Side-chain substitutions in a minibinder against a Pirellulaceae response regulator domain

The target is a response regulatory domain-containing protein from Pirellulaceae.

Target sequence: MDCPSNTKTLPPLQCLPSLQSLHILATEDQPFHQELLKRALSRHGATFQVEPDGESTLARPDLTSFDVILLDLMLPDTDGLQLAKALRDRNVTAPMVAITAGTMTFTPEVCYEAGFQGFLEKPYSPIGLAEMIRAVRDI

Starting binder sequence: SEEERRRRRVERTKREILRELRRQGVSEEEFARFLRRPPSRRPPSAEAAIERQARILAGLSPEQRARFIRIRVLGARQAAERRRQ

Predicted complex (target, then binder):
């Protein structure tokens, strides 16, 4: 969402990034975080699909239809770096954002070397998530 | 020489990183902390972190460089904001 032309008198936080027309895939196993993702993505206008693990993510028939992919790196059946490699091996070219609470195990530079474009630590705000999605997509 | 041209590209990229850090309100130290490398127990110095990113990104087109710099600095900003909360 773009800022109104006369927003000089309003706080910048009222200018929310728009994700309208973007279709987002997320892999997140924790129900609380799944719900936070769904609410944040909906609030900013995205459509989305959320999978709980790597196996269900890779089983999707529509993997090449997503604009941005969000991967929690701490998954029950694999880690997100292995999942990202598996997606790329299946010719998924969408930009990928790594999301993790475990920054001592998964550092930003390790993620960038593995082919992620972005990196977010948990917890993240809905606005911070949307800004990162826009940044990796607008490229 | 080729080395001199490469060095100039790296220096340009360092300046671009510093500019984006200022624009986003992220200190060089916050950026270095964000860019930890395993198995390191501590972040690299601010200078080392910026130099390494500049070497990685220097070969990209100007547009791609700006894109990746912005994305990485946004990640560092988010991490810094999280630590303040």
């Amino acid at each position: 969402m773009d800022c109104p032309s006369n927003t000089k008198t309003l706080p910048p936080l009222q200018c929310l990034p728009s994700l309208q027309s973007l279709h987002i895939l997320a892999t997140e196993d924790q129900p609380f975080h799944q719900e936070l993702l769904k609410r944040a993505l909906s609030r900013h206008g995205a459509t989305f699909q959320v999978e709980p693990d790597g196996e269900s993510t890779l089983a999707r028939p529509d993997l090449t239809s997503f604009d941005v992919i969000l991967l929690d790196l701490m998954l029950p059946d694999t880690d997100g770096l292995q999942l990202a490699k598996a997606l790329r091996d299946r010719n998924v070219t969408a930009p990928m954002v790594a999301i993790t609470a475990g920054t001592m195990t998964f550092t930003p530079e390790v993620c960038y070397e593995a082919g992620f474009q972005g990196f977010l630590e948990k917890p993240y705000s809905p606005i911070g998530l949307a800004e990162m999605i826009r940044a990796v997509r607008d490229i | 020489s080729e080395e001199e041209r490469r060095r100039r590209r790296v220096e340009r990229t360092k300046r671009e990183i510093l500019r984006e850090l200022r624009r986003q309100g992220v200190s060089e130290e916050e950026f270095a902390r964000f860019l930890r490398r395993p198995p390191s127990r501590r972040p690299p110095s601010a200078e080392a972190a910026i130099e390494r990113q500049a070497r990685i990104l220097a070969g990209l087109s100007p547009e791609q460089r700006a894109r990746f710099i912005r994305i990485r600095v946004l990640g560092a900003r988010q991490a810094a904001e999280r630590r303040r909360q």

All structures and binding changes here are computed predictions, and none has been measured in the lab.

The first variant changes binder arginine 37 to lysine and isoleucine 56 to arginine. Arg37, in a loop, forms salt bridges with target Glu109 and Glu113, while Ile56, in helix 3, has no lasting contact. The predicted binding outlook is positive. Lys37 lies against target Thr107, and Arg56 takes over the pairing with both glutamates. A helix may hold the charge more steadily than a loop, though neither substitution is tried alone. This variant becomes the parent sequence.

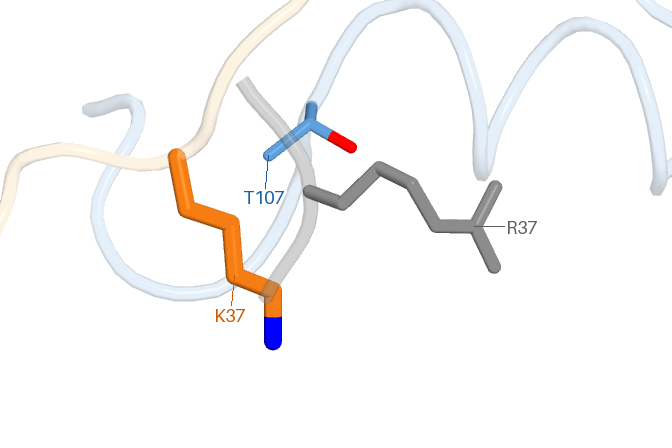
Arginine 37 to lysine beside target Thr107, with the old binder overlaid on the new pose, the old side chain gray, the new one orange and target residues blue. These views use one predicted model apiece and draw its polar contacts as dashes; the text goes by what most predictions agree on, which may be fewer bonds.

Next come arginine 52 to tyrosine and isoleucine 71 to tryptophan. Arg52, in helix 3, pairs with target Glu109, and Ile71, in helix 4, rests on target Met132, Ala135, Val136 and Ile139. With these introduced, predicted affinity falls sharply, and no reliable complex emerges. The lost charge or crowding by the large indole ring could be responsible.

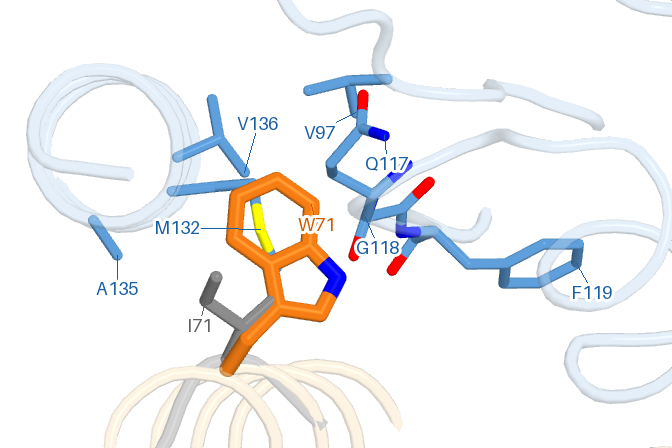
Isoleucine 71 to tryptophan, overlaid on the parent's pose near target Met132, Ala135 and Val136.

Another variant takes phenylalanine 34 to leucine and arginine 77 to histidine. Phe34, in helix 2, sits against target Pro108 and Phe119, and Arg77, in helix 4, pairs with target Glu131. The model says the interface weakens greatly, and it cannot place the binder with confidence. Leucine offers less surface, and histidine is shorter than arginine and mostly uncharged, so either could contribute.

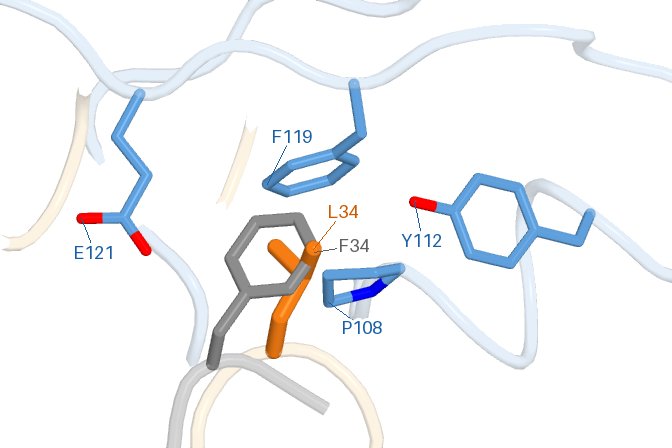
Phenylalanine 34 to leucine, overlaid on the parent's pose near target Pro108, Tyr112 and Phe119.

Phenylalanine 34 to leucine is then made alone, again replacing the ring that touches target Pro108 and Phe119. In summary, the prediction is a large setback. Leu34 keeps Pro108 but no longer reaches Phe119, and neighboring binder Leu35 comes away from target Glu109. The ring appears to span a gap that leucine cannot, and this substitution would suffice to explain a large loss in the preceding pair.

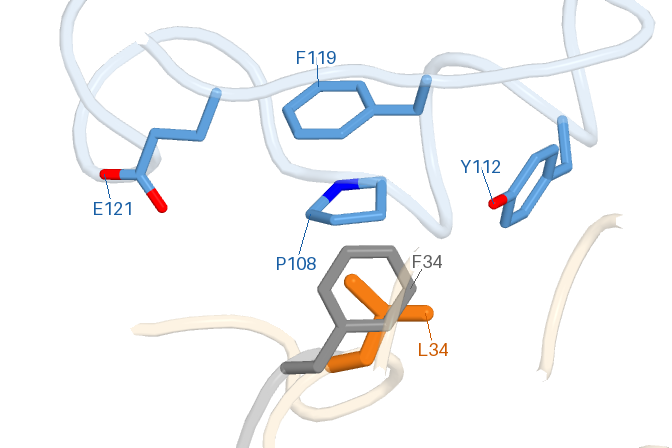
Phenylalanine 34 to leucine, with target Pro108, Tyr112, Phe119 and Glu121.

Isoleucine 71 to tyrosine is combined with arginine 77 to tyrosine. The old residues cover the nonpolar patch around target Ala135 and pair with target Glu131, respectively. This variant is predicted to bind far more weakly than the parent sequence. Its placement is uncertain, leaving a poor fit for the ring at 71 and the missing charge at 77 as possible causes.

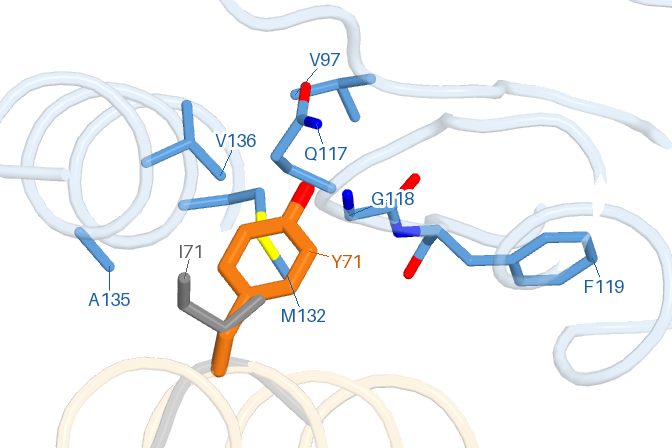
Isoleucine 71 to tyrosine, overlaid on the parent's pose near target Met132, Ala135 and Val136.

The next pair is leucine 35 to tyrosine and arginine 77 to histidine. Leu35, in helix 2, leans on target Glu109, and Arg77 bridges to target Glu131. The computed outlook for binding is strongly negative. Tyr35 touches target Pro108 and Tyr112 and hydrogen-bonds to the latter, but His77 holds no stable contact. Loss of the salt bridge is a plausible cause, although the tyrosine may share the blame.

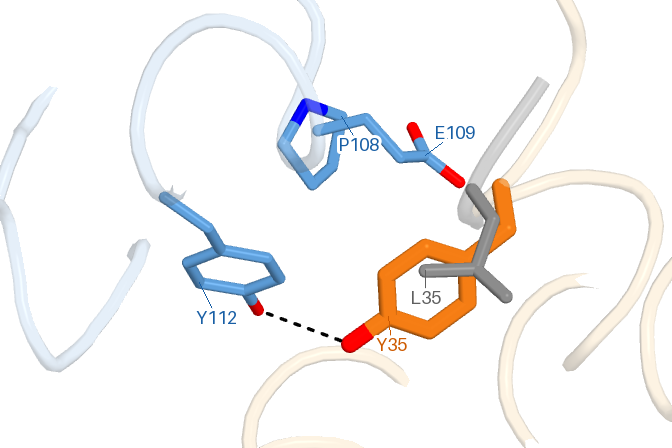
Leucine 35 to tyrosine, with target Pro108, Glu109 and Tyr112.

In helix 4, arginine 72 to methionine accompanies arginine 82 to phenylalanine. Arg72 lies against target Tyr112. Arg82 runs along target Glu121, Lys122 and Pro123, pairing with the glutamate and hydrogen-bonding to the lysine's backbone. With both substitutions in place, modelled affinity falls. Met72 still touches Tyr112, while Phe82 shifts to target Tyr124, and binder Arg56 loses its bridge to target Glu113. The new ring contact probably does not repay the lost polar ones.

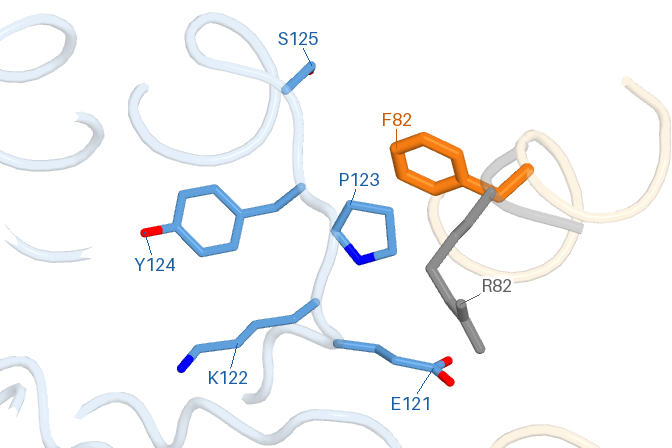
Arginine 82 to phenylalanine, with target Glu121, Lys122, Pro123 and Tyr124.

Arginine 52 to phenylalanine and arginine 72 to phenylalanine replace a partner of target Glu109 and a neighbor of target Tyr112. The model predicts a much weaker interface and settles on no dependable arrangement. Removing positive charge near the acidic target helix may matter, but the two effects cannot be separated.

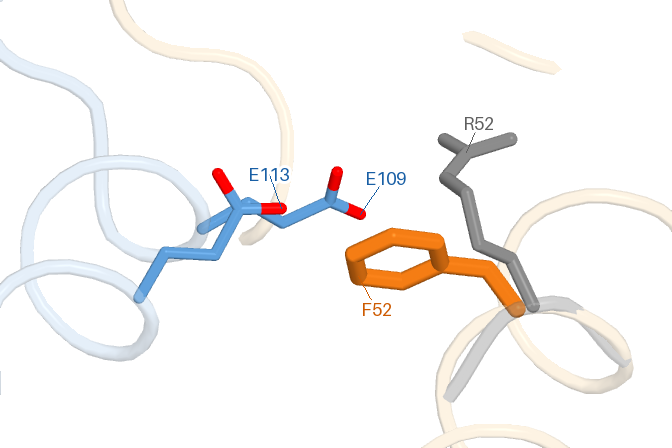
Arginine 52 to phenylalanine, overlaid on the parent's pose near target Glu109 and Glu113.

Arginine 72 to leucine, on its own, changes the side chain lying against target Tyr112. The computed result amounts to a major setback. Leu72 still meets Tyr112, but binder Arg56 loses target Glu113. Merely touching the tyrosine seems insufficient, and a longer or broader side chain may be needed to keep the nearby contacts aligned.

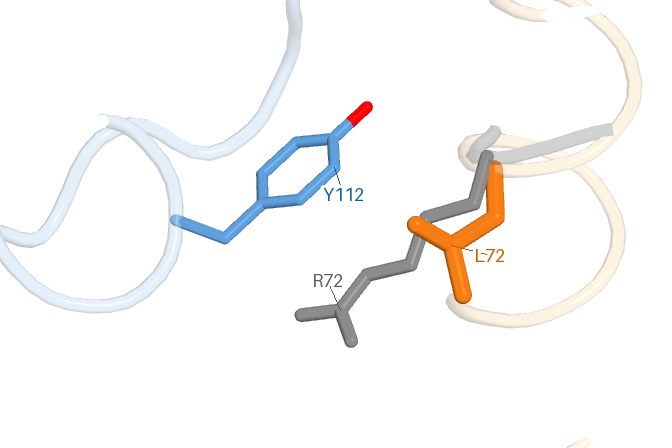
Arginine 72 to leucine beside target Tyr112.

Phenylalanine 34 to tyrosine adds a hydroxyl to the ring resting on target Pro108 and Phe119. The variant is expected to bind more weakly than the parent sequence. Tyr34 retains both contacts and hydrogen-bonds to target Tyr112 and the Phe119 backbone, while binder Leu35 loses target Glu109. The added bonds may not cover the cost of stripping water from the hydroxyl and making room for it.

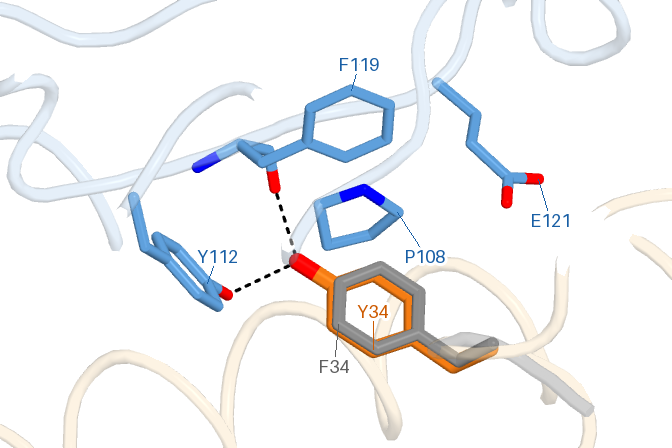
Phenylalanine 34 to tyrosine, with target Pro108, Tyr112, Phe119 and Glu121.

Glutamine 78 to leucine alters a helix 4 residue that touches target Leu120 and hydrogen-bonds to the backbone of target Glu121 and Pro123. The binding outlook is predicted to be positive. Leu78 gives up those bonds and fits against Leu120 and target Gly128, and binder Leu74 now meets target Glu131 and Met132. Glycine's lack of a side chain likely leaves room for a compact nonpolar group. The substitution is carried into the parent sequence.

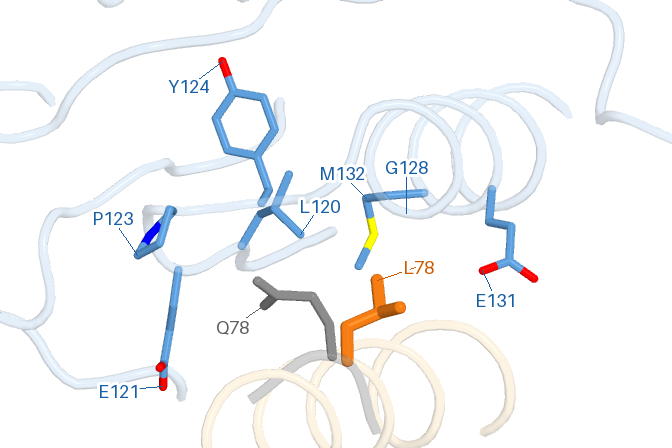
Glutamine 78 to leucine, with target Leu120, Glu121, Pro123, Gly128 and Met132.

The following variant combines glutamine 53 to leucine, leucine 78 to methionine and arginine 82 to lysine. Gln53, in helix 3, hydrogen-bonds to target Glu109, Leu78 contacts target Leu120 and Gly128, and Arg82 pairs with target Glu121. With these introduced, predicted affinity drops steeply. Met78 and Lys82 keep those partners, whereas Leu53 finds none. The lost hydrogen bond is one suspect, though the contacts hardly explain so large a drop.

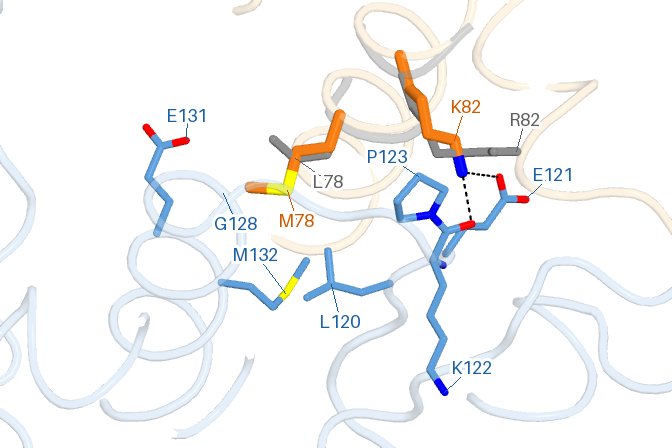
Arginine 82 to lysine and leucine 78 to methionine, with target Leu120, Glu121, Pro123 and Gly128.

Glutamine 64 to glutamate is paired with isoleucine 71 to aspartate. Gln64, in helix 4, only grazes target Ile139, while Ile71 sits on target Ala135, Val136 and Ile139. According to the model, the interface weakens severely, with no trustworthy binding position. A carboxylate on a nonpolar patch is the likelier problem, although both substitutions add negative charge against an acidic surface.

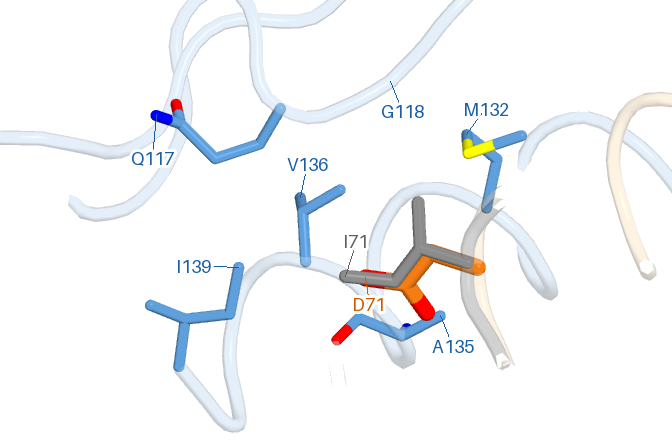
Isoleucine 71 to aspartate, overlaid on the parent's pose near target Ala135, Val136 and Ile139.

Leucine 35 to glutamate, alanine 79 to threonine and arginine 82 to leucine come together. Leu35 touches target Glu109, Ala79 brushes target Glu121, and Arg82 forms a salt bridge with Glu121. Taken together, they are a predicted setback. Glu35 puts like charge beside Glu109, Thr79 stays marginal, and Leu82 lies on Glu121 and target Pro123 without the bridge. Repulsion and the lost ion pair probably both count.

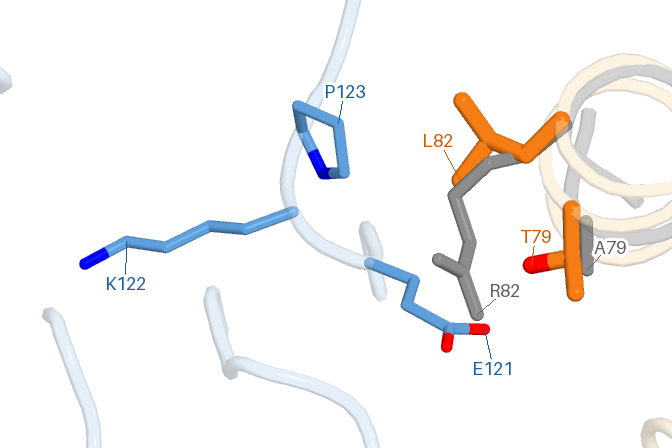
Arginine 82 to leucine and alanine 79 to threonine, with target Glu121, Lys122 and Pro123.

Arginine 72 to asparagine revisits the position against target Tyr112. This variant is predicted to show much weaker binding than the parent sequence. Asn72 touches and hydrogen-bonds to the tyrosine, but binder Gln53 loses its bond to target Glu109. As with leucine, a shorter side chain seems unable to stand in for arginine.

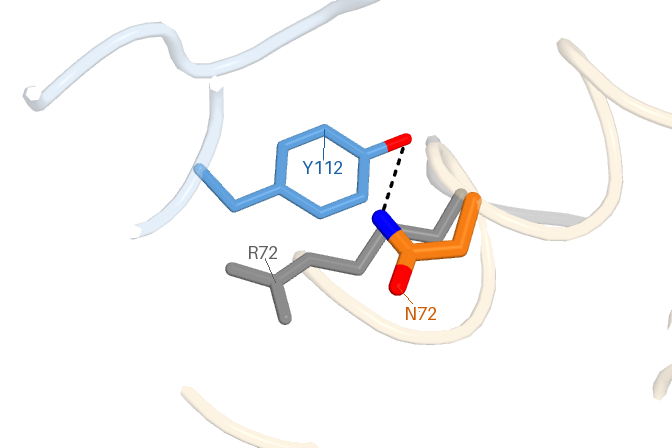
Arginine 72 to asparagine beside target Tyr112.

Another combination is phenylalanine 34 to methionine, arginine 72 to aspartate and leucine 74 to tyrosine. Phe34 contacts target Pro108 and Phe119, Arg72 target Tyr112, and Leu74 target Glu131 and Met132. The modelled binding outlook is very poor, and the complex is not reliably defined. Losing the ring at 34 and shortening 72 each echo earlier losses, so little can be inferred about Tyr74.

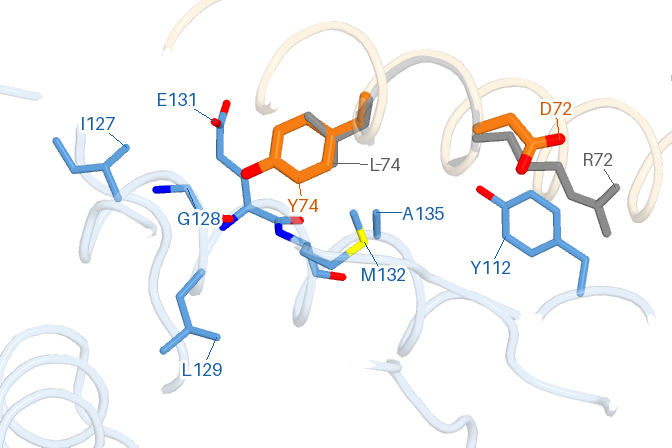
Leucine 74 to tyrosine and arginine 72 to aspartate, overlaid on the parent's pose near target Tyr112, Glu131 and Met132.

Arginine 67 to tyrosine joins leucine 78 to phenylalanine. Arg67, in helix 4, rests on target Ile139, and Leu78 on target Leu120 and Gly128. With the two rings introduced, computed affinity falls a long way, and the binder's position becomes uncertain. Phenylalanine may be too bulky beside Gly128, or the charge near target Asp138 may be missed.

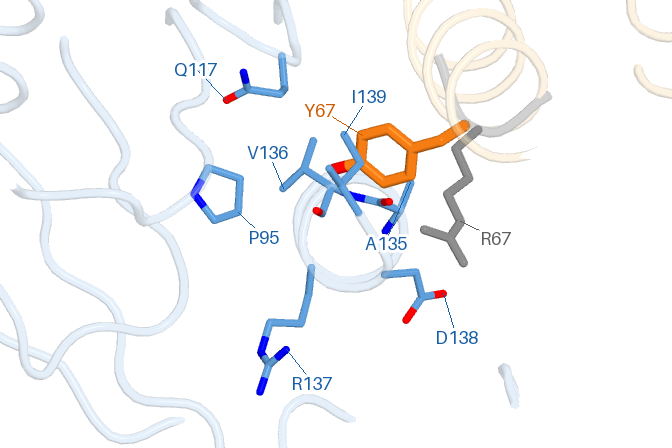
Arginine 67 to tyrosine, overlaid on the parent's pose near target Val136, Asp138 and Ile139.

The next variant takes arginine 67 to leucine, leucine 74 to methionine and arginine 82 to glutamine. Arg67 touches target Ile139, Leu74 lies on target Glu131 and Met132, and Arg82 pairs with target Glu121. The model says the interface is greatly weakened and offers no convincing complex. Removing two positive charges is a plausible cause, though no substitution is isolated.

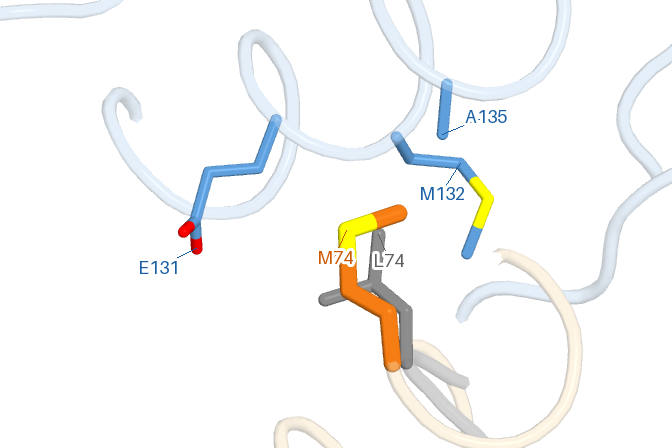
Leucine 74 to methionine, overlaid on the parent's pose near target Glu131, Met132 and Ala135.

Leucine 35 to methionine is combined with phenylalanine 68 to glutamine and arginine 72 to tryptophan. Leu35 touches target Glu109, Phe68 in helix 4 touches target Ile139, and Arg72 lies on target Tyr112. In summary, the prediction is an improvement. Met35 reaches target Pro108 as well as Glu109, and Gln68 hydrogen-bonds to the backbone of target Gln117. Gln68 and Trp72 both meet Tyr112, now joined by binder Arg56 and Leu57, while binder Arg67 and Ile71 leave Ile139. Fuller enclosure of the tyrosine may explain the gain, but the credit belongs to the set, and all three are kept.

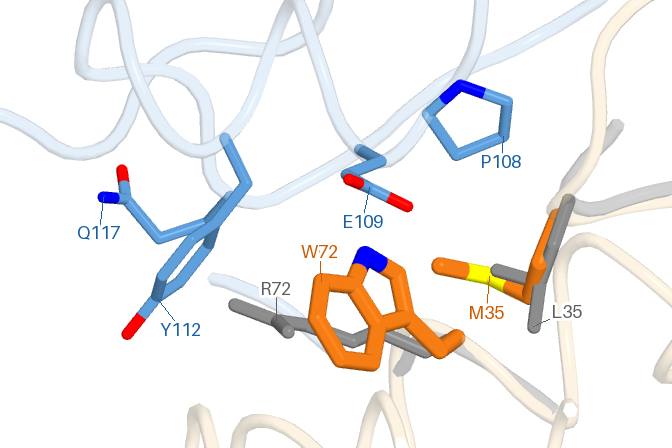
Leucine 35 to methionine and arginine 72 to tryptophan, with target Pro108, Glu109, Tyr112 and Gln117.

This variant is the best overall, with a confidently modelled interface and far better predicted binding than the starting design. It carries Met35, Lys37, Arg56, Gln68, Trp72 and Leu78.

Final binder sequence: SEEERRRRRVERTKREILRELRRQGVSEEEFARFMRKPPSRRPPSAEAAIERQARRLAGLSPEQRARQIRIWVLGARLAAERRRQ

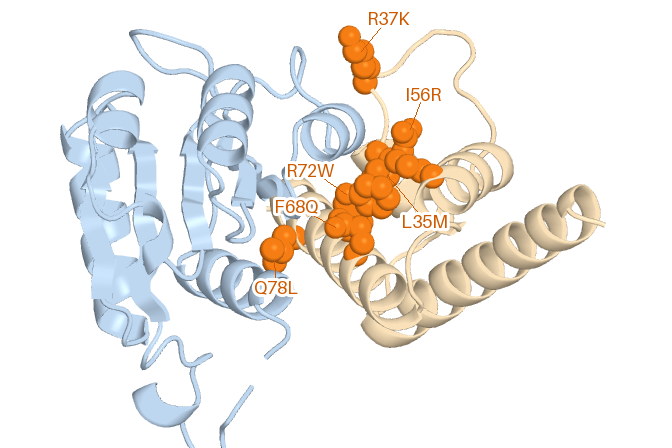
The final complex, with the target pale blue, the binder pale orange and the side chains that differ from the start as orange spheres.

The predictions favor a binder that covers this target's nonpolar patches closely and meets the surrounding acids with positive charge. Single substitutions give the clearest guidance. Binder position 34 favors phenylalanine over leucine or tyrosine against target Pro108 and Phe119. Position 78 favors leucine over glutamine beside target Gly128. Position 72 appears to need a large side chain against target Tyr112, either arginine or, together with Met35 and Gln68, tryptophan.

The evidence from combined substitutions is less direct. It favors keeping a compact aliphatic residue, isoleucine, at binder position 71 over target Ala135 and Val136. It also favors binder Arg52, Gln53 and Arg56 facing target Glu109 and Glu113, Arg77 facing Glu131, and Arg82 facing Glu121. In the final model, binder Arg67 and Arg70 also pair with target Asp138.

The predictions disfavor acidic residues at binder positions 35 and 71, large rings at 71, short side chains at 72, and giving up the arginines that form salt bridges without replacing their charge. An extra hydrogen bond is no guarantee of better predicted binding: Tyr34 and Asn72 each add bonding and fare worse, while Leu78 trades it for nonpolar contact and fares better.